# Fitting a nanobody to an Aerococcus arsenate reductase family protein

An alanine near the end of a helix, touched by two of the nanobody's binding loops, marks this site on an arsenate reductase family protein from Aerococcus. Every structure and binding outcome here is computed rather than measured.

Target sequence: MLNALDLYGLKKCSTCQKVSKQLEAAGYDINWIDIRQTPPQAELIRAAVDQVWPDVKKLFNSSGQAYRQSGLKDKIPDMSKEDIVTTLAEDGMLIKRPFLSDGDHVSVGSREQALAQWLDQ

Starting nanobody: QVQLQESGGGLVQAGGSLRLSCAASGSTSSIHSMGWYRQAPGKEREFVAAINIRGNIAYRDSVKGRFTISRDNAKNTVYLQMNSLKPEDTAVYYCAAITRTETRISKYWGQGTQVTVSS

Predicted complex (target, then binder):
């Protein structure tokens, strides 16, 4: 459907809820996807990696337990793009929330610059 | 088949206030969201504020706290109260409406109203 966005996140995440309400106010229809159960497909994650490269740390939920227990902080500088994509696709709790997509475009996080592509339409 | 008519633009000194109005007519029962956008000379059109039928509201960060969007459902009209205006708020302000049916989402635009904030 036009103006539909997939929001990968958690219903209990206050940031995800805030972003969802902002996008709904602007006329978007939000399809919630539990990022823990269903991470974004690799192609969408790759688009996000390309968007921020080489600063891929921006895609990671660095304050999360999964990230802290993973040891990824020390590994990321040596990881290829495809290593990053595979890692994030295998554990959605590593991904910074919300992850938004219309199927072609993606945004990660809640900062105004990240959301501008959806809001300034 | 929604028509939008803006009013309330004008020239104002910095620190002043203006209230914009946007009246919707036509097939208004399908309107899901209404909002305001603006475009300064030489710049891309940018989002300012929106409100939907559930009362959800969003603002651009640079206007939050200074601008207030509201809706009068009985009149199919949205308002933008603009306080503490700054020269950078100078732009043509456009009203937009999103209509939603079971199978179609459409966007409609007003003609725009000029807001000029002098220093």
């Amino acid at each position: 459907m036009l103006n539909a966005l997939d929001l990968y996140g958690l219903k209990k995440c206050s940031t995800c809820q805030k972003v969802s309400k902002q996008l709904e106010a602007a006329g978007y229809d939000i399809n919630w996807i539990d990022i823990r159960q269903t991470p974004p497909q690799a192609e969408l994650i790759r688009a996000a990696v390309d968007q921020v490269w080489p600063d891929v740390k921006k895609l990671f939920n660095s304050s999360g337990q999964a990230y802290r227990q993973s040891g990824l902080k020390d590994k990321i500088p040596d990881m290829s793009k495809e290593d990053i994509v595979t890692t994030l696709a295998e554990d959605g709790m590593l991904i910074k929330r919300p992850f938004l997509s219309d199927g072609d475009h993606v945004s990660v996080g809640s900062r105004e610059q990240a959301l501008a592509q959806w809001l300034d339409q | 088949q929604v028509q939008l008519q803006e009013s309330g633009g004008g020239l104002v000194q910095a620190g002043g206030s203006l209230r914009l109005s946007c009246a919707a007519s036509g097939s208004t029962s399908s309107i899901h969201s209404m909002g305001w956008y603006r475009q300064a000379p030489g710049k891309e059109r940018e989002f300012v504020a929106a409100i939907n039928i559930r009362g959800n509201i969003a603002y651009r960060d640079s206007v939050k706290g200074r601008f207030t969007i509201s809706r009068d459902n009985a009149k199919n009209t949205v308002y933008l109260q603009m306080n503490s205006l700054k020269p950078e708020d100078t732009a043509v302000y456009y009203c937009a409406a999103i209509t939603r049916t079971e199978t179609r989402i459409s966007k409609y635009w007003g003609q725009g109203t000029q807001v000029t904030v002098s220093s």

Numbering runs sequentially along each chain, without an antibody scheme. At the start, binder Ser33 hydrogen-bonds to the backbone of that alanine, target Ala25, while binder Asn52 and Asn56 rest against it. CDR3 reaches target Leu2, Asn3, Gly27 and Gln121, and the framework meets target Glu112, Leu119 and Asp120. Each trial makes one or more swaps in the incumbent, the best nanobody so far.

## Trial 1

Problem: What does N52S do in CDR2?

Solution: N52S comes out far behind in the prediction. Binder Asn52 hydrogen-bonds to the backbone of target Glu24 and lies against Ala25. With serine, no reliable binding arrangement emerges, so new contacts cannot be read. The shorter side chain probably cannot span the gap.

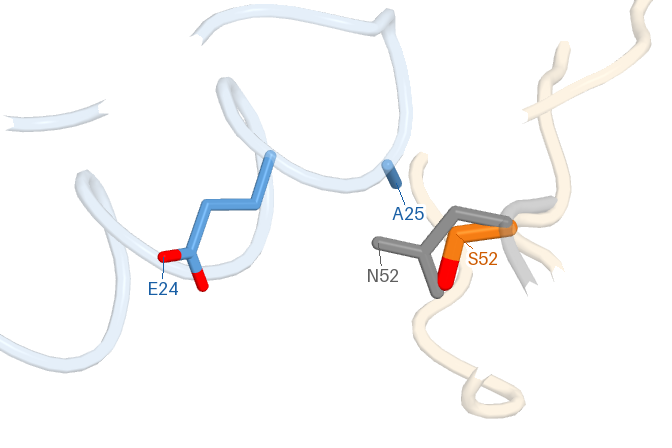
N52S is overlaid on the incumbent's pose, with the old side chain gray, the new one orange, and target Glu24 and Ala25 blue. Here and below, any dashes link polar atoms that lie close in one sampled model; the text counts only contacts that most of the models share.

## Trial 2

Problem: How does S33Y+I51V+T103W, one swap in each CDR, fare?

Solution: The prediction puts it far behind. Binder Ser33 bonds to the backbone of target Ala25, which Ile51 only grazes, while Thr103 has no lasting contact. The variant's placement is uncertain. Tyrosine may be too bulky so near the target backbone, though the three effects cannot be separated.

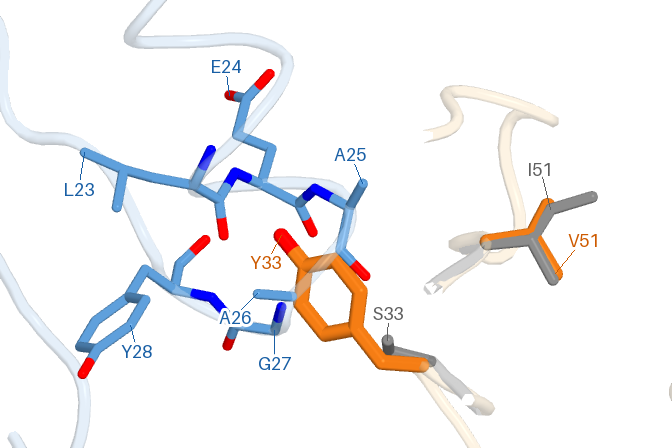
S33Y and I51V are overlaid on the incumbent's pose beside target Leu23 through Tyr28.

## Trial 3

Problem: What follows from I57V+Y59R in CDR2?

Solution: This pair falls far behind in the prediction. Binder Ile57 and Tyr59 merely brush target Ala25 and Gln22, respectively, yet the variant has no dependable pose. Such light contacts do not explain the loss.

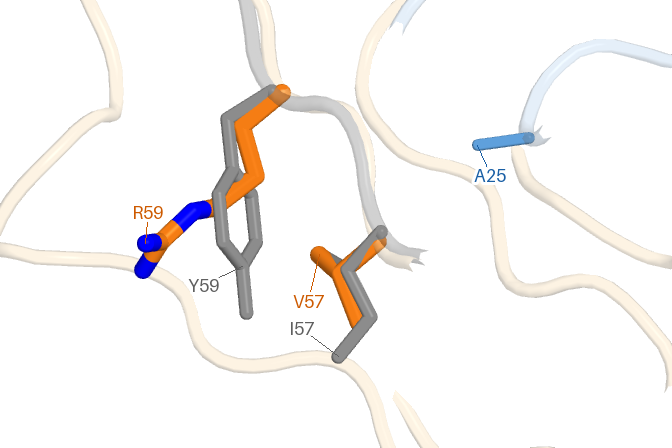
I57V+Y59R is superimposed on the incumbent near target Ala25.

## Trial 4

Problem: Where does S33K+N52Y, spanning CDR1 and CDR2, land?

Solution: It lands far behind in the prediction. The swaps replace the binder side chains that hydrogen-bond to the backbone of target Ala25 and Glu24, and no clear pose remains. Both replacements are larger and may crowd the helix end.

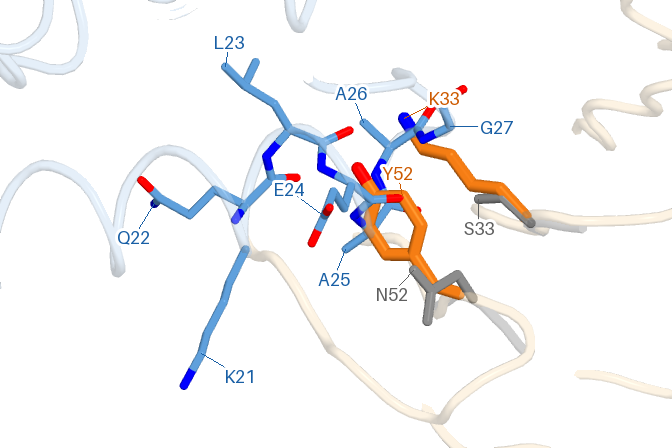
S33K+N52Y is set on the incumbent's pose alongside target Lys21 through Gly27.

## Trial 5

Problem: How does N52S+T103S compare with the incumbent?

Solution: In the prediction, it trails by a wide margin. Binder Thr103 in CDR3 has no steady partner, whereas Asn52 holds the backbone of target Glu24. The complex is left unresolved, as with N52S alone, so that swap is probably enough to account for the result.

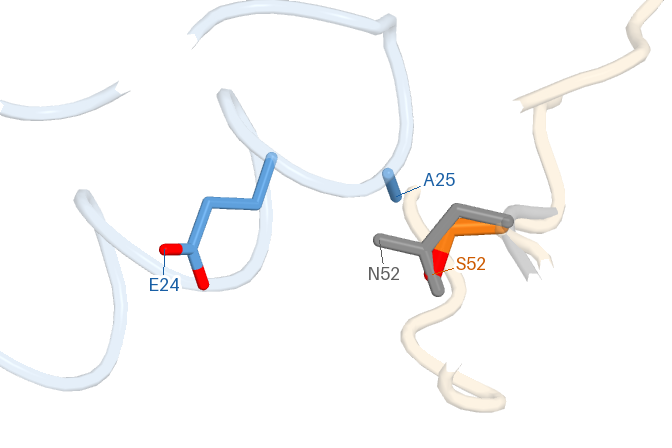
N52S is superimposed on the incumbent next to target Glu24 and Ala25.

## Trial 6

Problem: What happens with S33P+N52S?

Solution: The variant comes out far behind in the prediction, with no trustworthy pose. Proline lacks the hydroxyl that binder Ser33 offers the backbone of target Ala25, and it restricts loop shape. Its own cost is unknown, however, because N52S already causes a large drop.

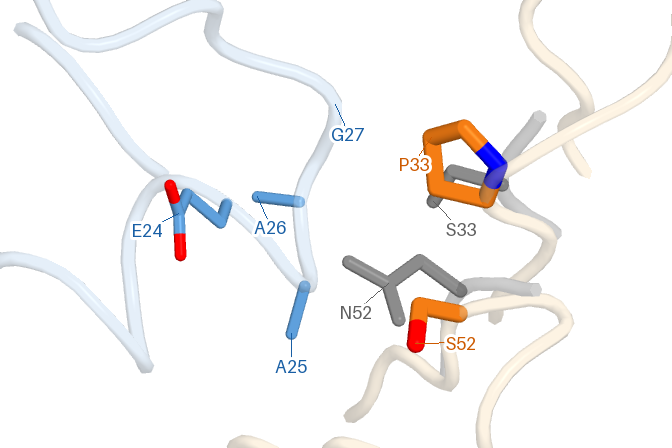
S33P+N52S appears on the incumbent's pose with target Glu24 through Gly27.

## Trial 7

Problem: What is the effect of I98Y in CDR3?

Solution: I98Y drops the design far behind in the prediction. Binder Ile98 lightly touches target Asn3, Ala26 and Gly27, and the tyrosine variant cannot be placed with confidence. A lightly touching residue can still have little room around it, and the ring probably exceeds that room.

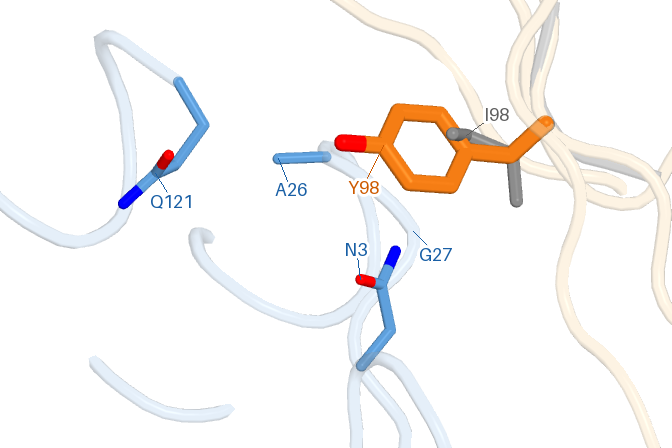
I98Y is overlaid on the incumbent's pose among target Asn3, Ala26, Gly27 and Gln121.

## Trial 8

Problem: How does H32P+S33W in CDR1 turn out?

Solution: The prediction leaves it far behind. Binder His32 skims target Glu24 and Gly27, and Ser33 bonds to the Ala25 backbone. No convincing pose follows the swaps. Proline could distort the loop, tryptophan could obstruct the close approach, or both.

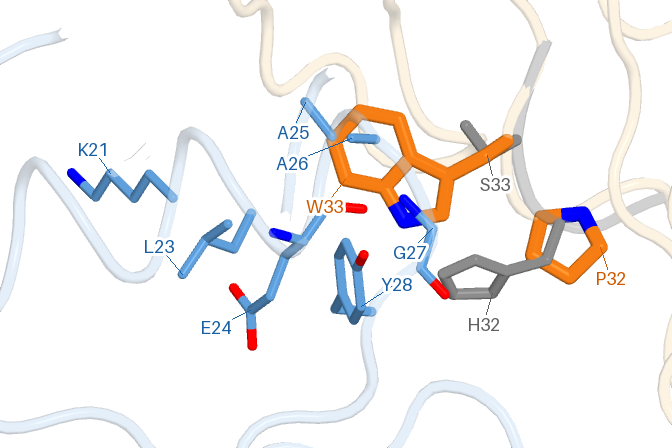
H32P+S33W is superimposed on the incumbent near target Lys21 and Leu23 through Tyr28.

## Trial 9

Problem: What comes of I98Y+I105L in CDR3?

Solution: Together they come out far behind in the prediction. Binder Ile105 lies against target Leu2 and Asn3, but the variant's pose is too uncertain to show whether leucine does likewise. The likely crowding from Tyr98 appears unrelieved.

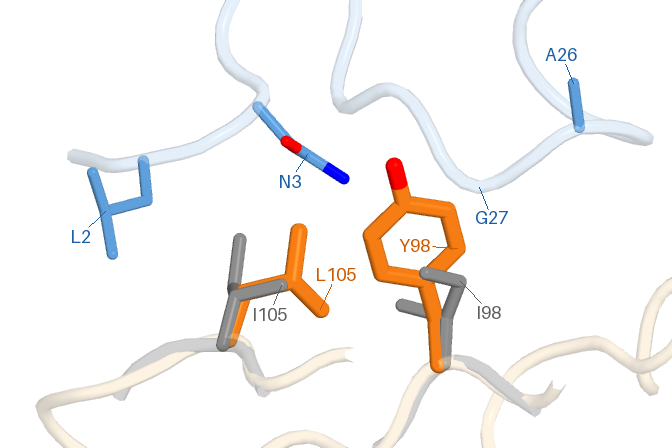
I98Y+I105L is set on the incumbent's pose with target Leu2, Asn3, Ala26 and Gly27.

## Trial 10

Problem: Where does I105Q in CDR3 leave the design?

Solution: I105Q comes out ahead in the prediction and is carried forward. Binder Gln105 keeps isoleucine's packing against target Leu2 and Asn3 and adds a hydrogen bond to the Gly27 backbone. Its own backbone also bonds to that of target Met1. Glutamine seems to suit this spot because its stem can pack while its amide reaches a polar partner.

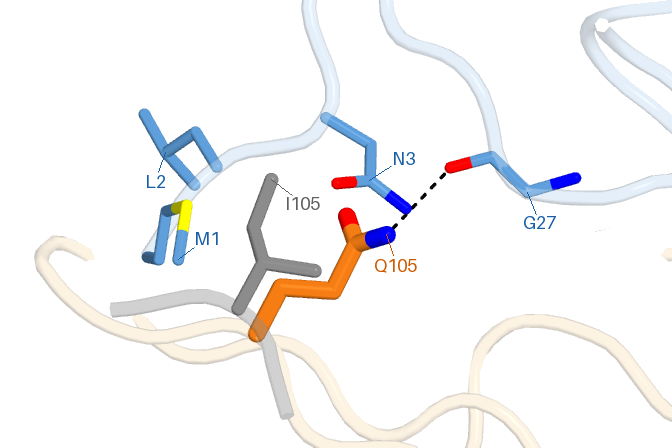
I105Q is shown with target Met1, Leu2, Asn3 and Gly27.

## Trial 11

Problem: How does N52H+R100E+K107T, across CDR2 and CDR3, fare?

Solution: It falls far behind the new incumbent in the prediction. Binder Asn52, Arg100 and Lys107 hydrogen-bond to the backbone of target Glu24, Gly27 and Gln121, respectively, and replacing them leaves no reliable pose. Glutamate cannot donate a hydrogen bond as arginine does and may repel target Asp29, but any of the swaps could be responsible.

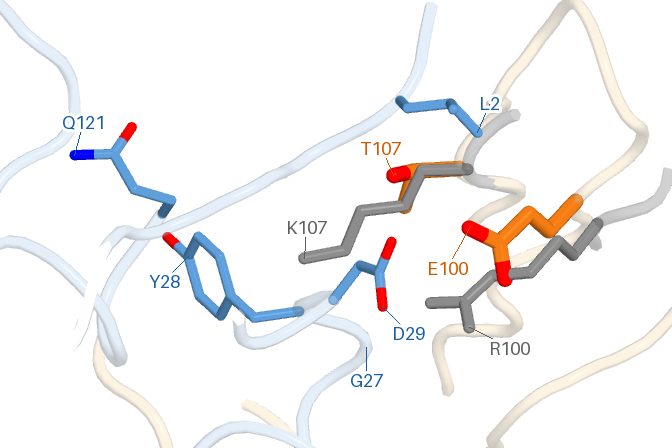
R100E and K107T are overlaid on the incumbent's pose near target Leu2, Gly27, Tyr28, Asp29 and Gln121.

## Trial 12

Problem: What does S33A+N56W do in CDR1 and CDR2?

Solution: The prediction ranks it far behind. In the incumbent, binder Asn56 rests against target Lys21 and Ala25 and hydrogen-bonds to Glu24. The variant's contacts are uncertain. Tryptophan may not fit along the helix, and alanine, though small, gives up the hydroxyl of binder Ser33.

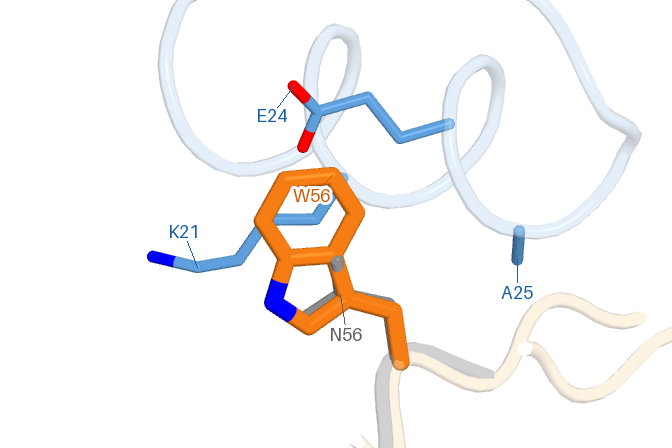
N56W is superimposed on the incumbent beside target Lys21, Glu24 and Ala25.

## Trial 13

Problem: What follows from R54K+I98V in CDR2 and CDR3?

Solution: The pair moves ahead in the prediction, and both swaps join the incumbent. Binder position 54 has no lasting target contact before or after. Val98 sits against target Gly27, as Ile98 does in the previous incumbent, and binder Ala50 gains packing against target Ala26. The smaller valine may let the surfaces settle closer, although its effect is not isolated.

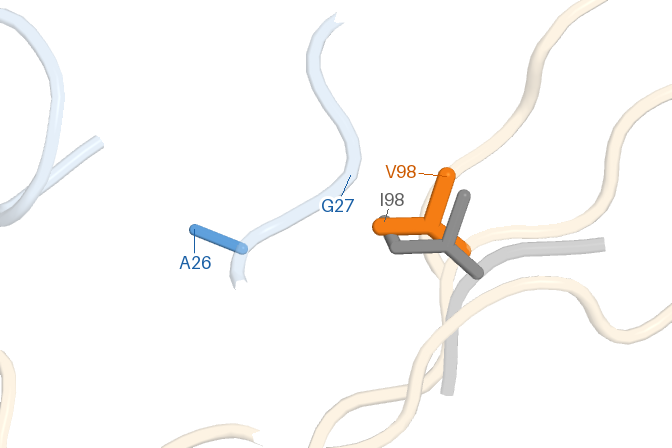
I98V appears beside target Ala26 and Gly27.

## Trial 14

Problem: What is the effect of E102R, a charge reversal in CDR3?

Solution: E102R comes out about level in the prediction, so the incumbent stays. Binder Glu102 has no steady partner on the target, and arginine only grazes target Leu2. Charge appears to matter little at this peripheral position.

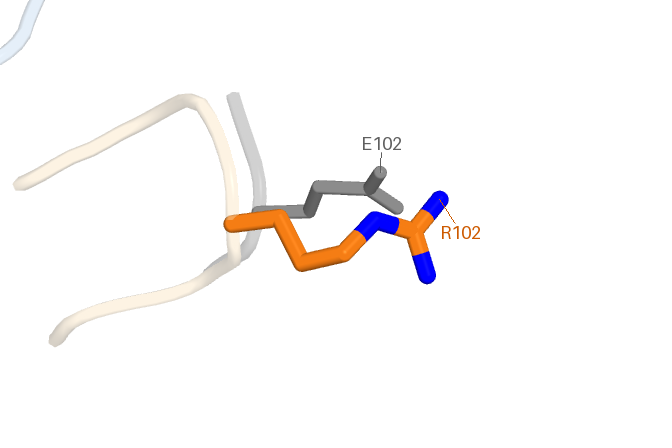
E102R is shown with no target residue near enough to draw.

## Trial 15

Problem: How does N56K+V98N compare with the incumbent?

Solution: It ends up far behind in the prediction. Binder Asn56 lies against target Lys21 and Ala25, and Val98 against target Gly27, whereas the variant has no clear pose. The new lysine may repel target Lys21, and asparagine may bury a polar group without a partner.

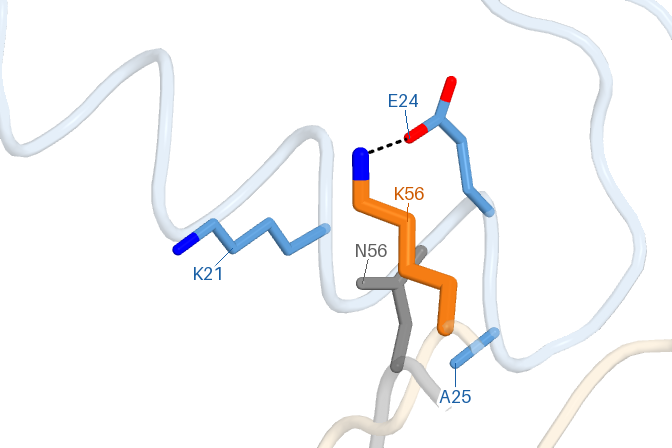
N56K is drawn with target Lys21, Glu24 and Ala25.

## Trial 16

Problem: What happens with H32Y+R100K+E102D in CDR1 and CDR3?

Solution: The prediction puts this variant ahead, and all three swaps are kept. Binder Tyr32 leans on target Gly27, where histidine has no steady contact. Lys100 preserves arginine's hydrogen bond to the Gly27 backbone and adds a salt bridge to target Asp29. Binder position 102 still lacks a lasting contact. The added packing and charge pairing plausibly contribute, in unknown shares.

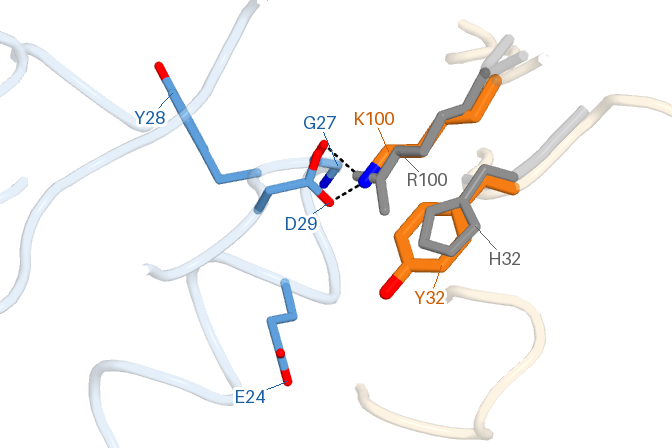
H32Y and R100K are shown with target Glu24, Gly27, Tyr28 and Asp29.

## Trial 17

Problem: Where does S33M+A58W, in CDR1 and CDR2, land?

Solution: This pair comes out far behind in the prediction. Binder Ser33 bonds to the backbone of target Ala25, and binder Ala58 sits against target Gln22. The variant cannot be placed reliably, perhaps because one or both larger side chains hold the helix away.

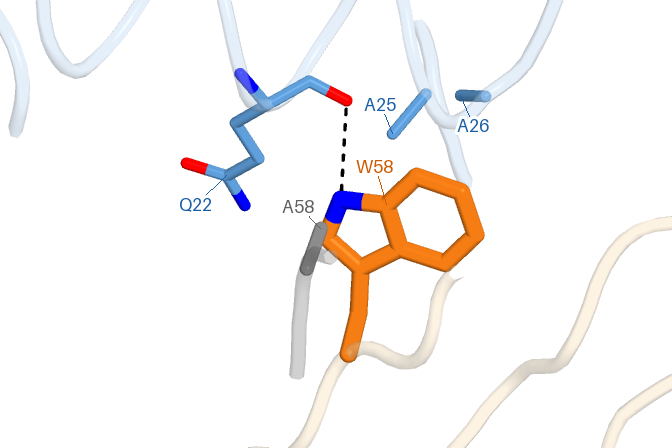
A58W is overlaid on the incumbent's pose near target Gln22, Ala25 and Ala26.

## What this target wants from a binder

The best design of the series carries H32Y+R54K+I98V+R100K+E102D+I105Q. It comes out far ahead of the start in the prediction, with a confidently modelled interface.

Final sequence: QVQLQESGGGLVQAGGSLRLSCAASGSTSSIYSMGWYRQAPGKEREFVAAINIKGNIAYRDSVKGRFTISRDNAKNTVYLQMNSLKPEDTAVYYCAAVTKTDTRQSKYWGQGTQVTVSS

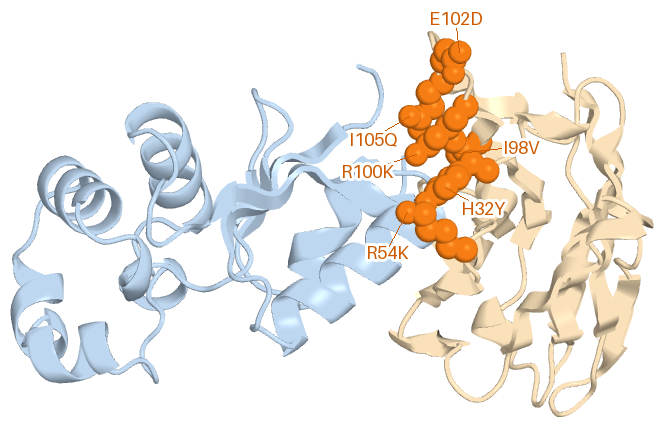
The whole final complex shows the target in pale blue and the binder in pale orange, with side chains that differ from the start as orange spheres.

The predictions favor a binder that hydrogen-bonds to the target backbone from Glu24 to Gly27, where the helix gives way to a loop. Facing the helix, they favor compact side chains: polar Ser33, Asn52 and Asn56, with Ala50 and Ala58 for close packing. The case for Asn52 is the most direct, since Ser33, Asn56 and Ala58 change only alongside other residues, and Ala50 is never varied.

Around target Gly27, they favor a modest aliphatic residue at binder position 98 and a glutamine at 105 that both packs and hydrogen-bonds. An aromatic ring at 32 and a lysine at 100, within reach of target Asp29, are favored as part of a combination. Binder Tyr37, Phe47, Asp61 and Lys107 hold the target's C-terminal region in the model, though none is tested alone.

The predictions argue against shortening binder Asn52 or placing a large ring at 98. Less directly, they disfavor bulk at 33, 56 and 58, and replacing side chains that bond to the target backbone with ones that cannot.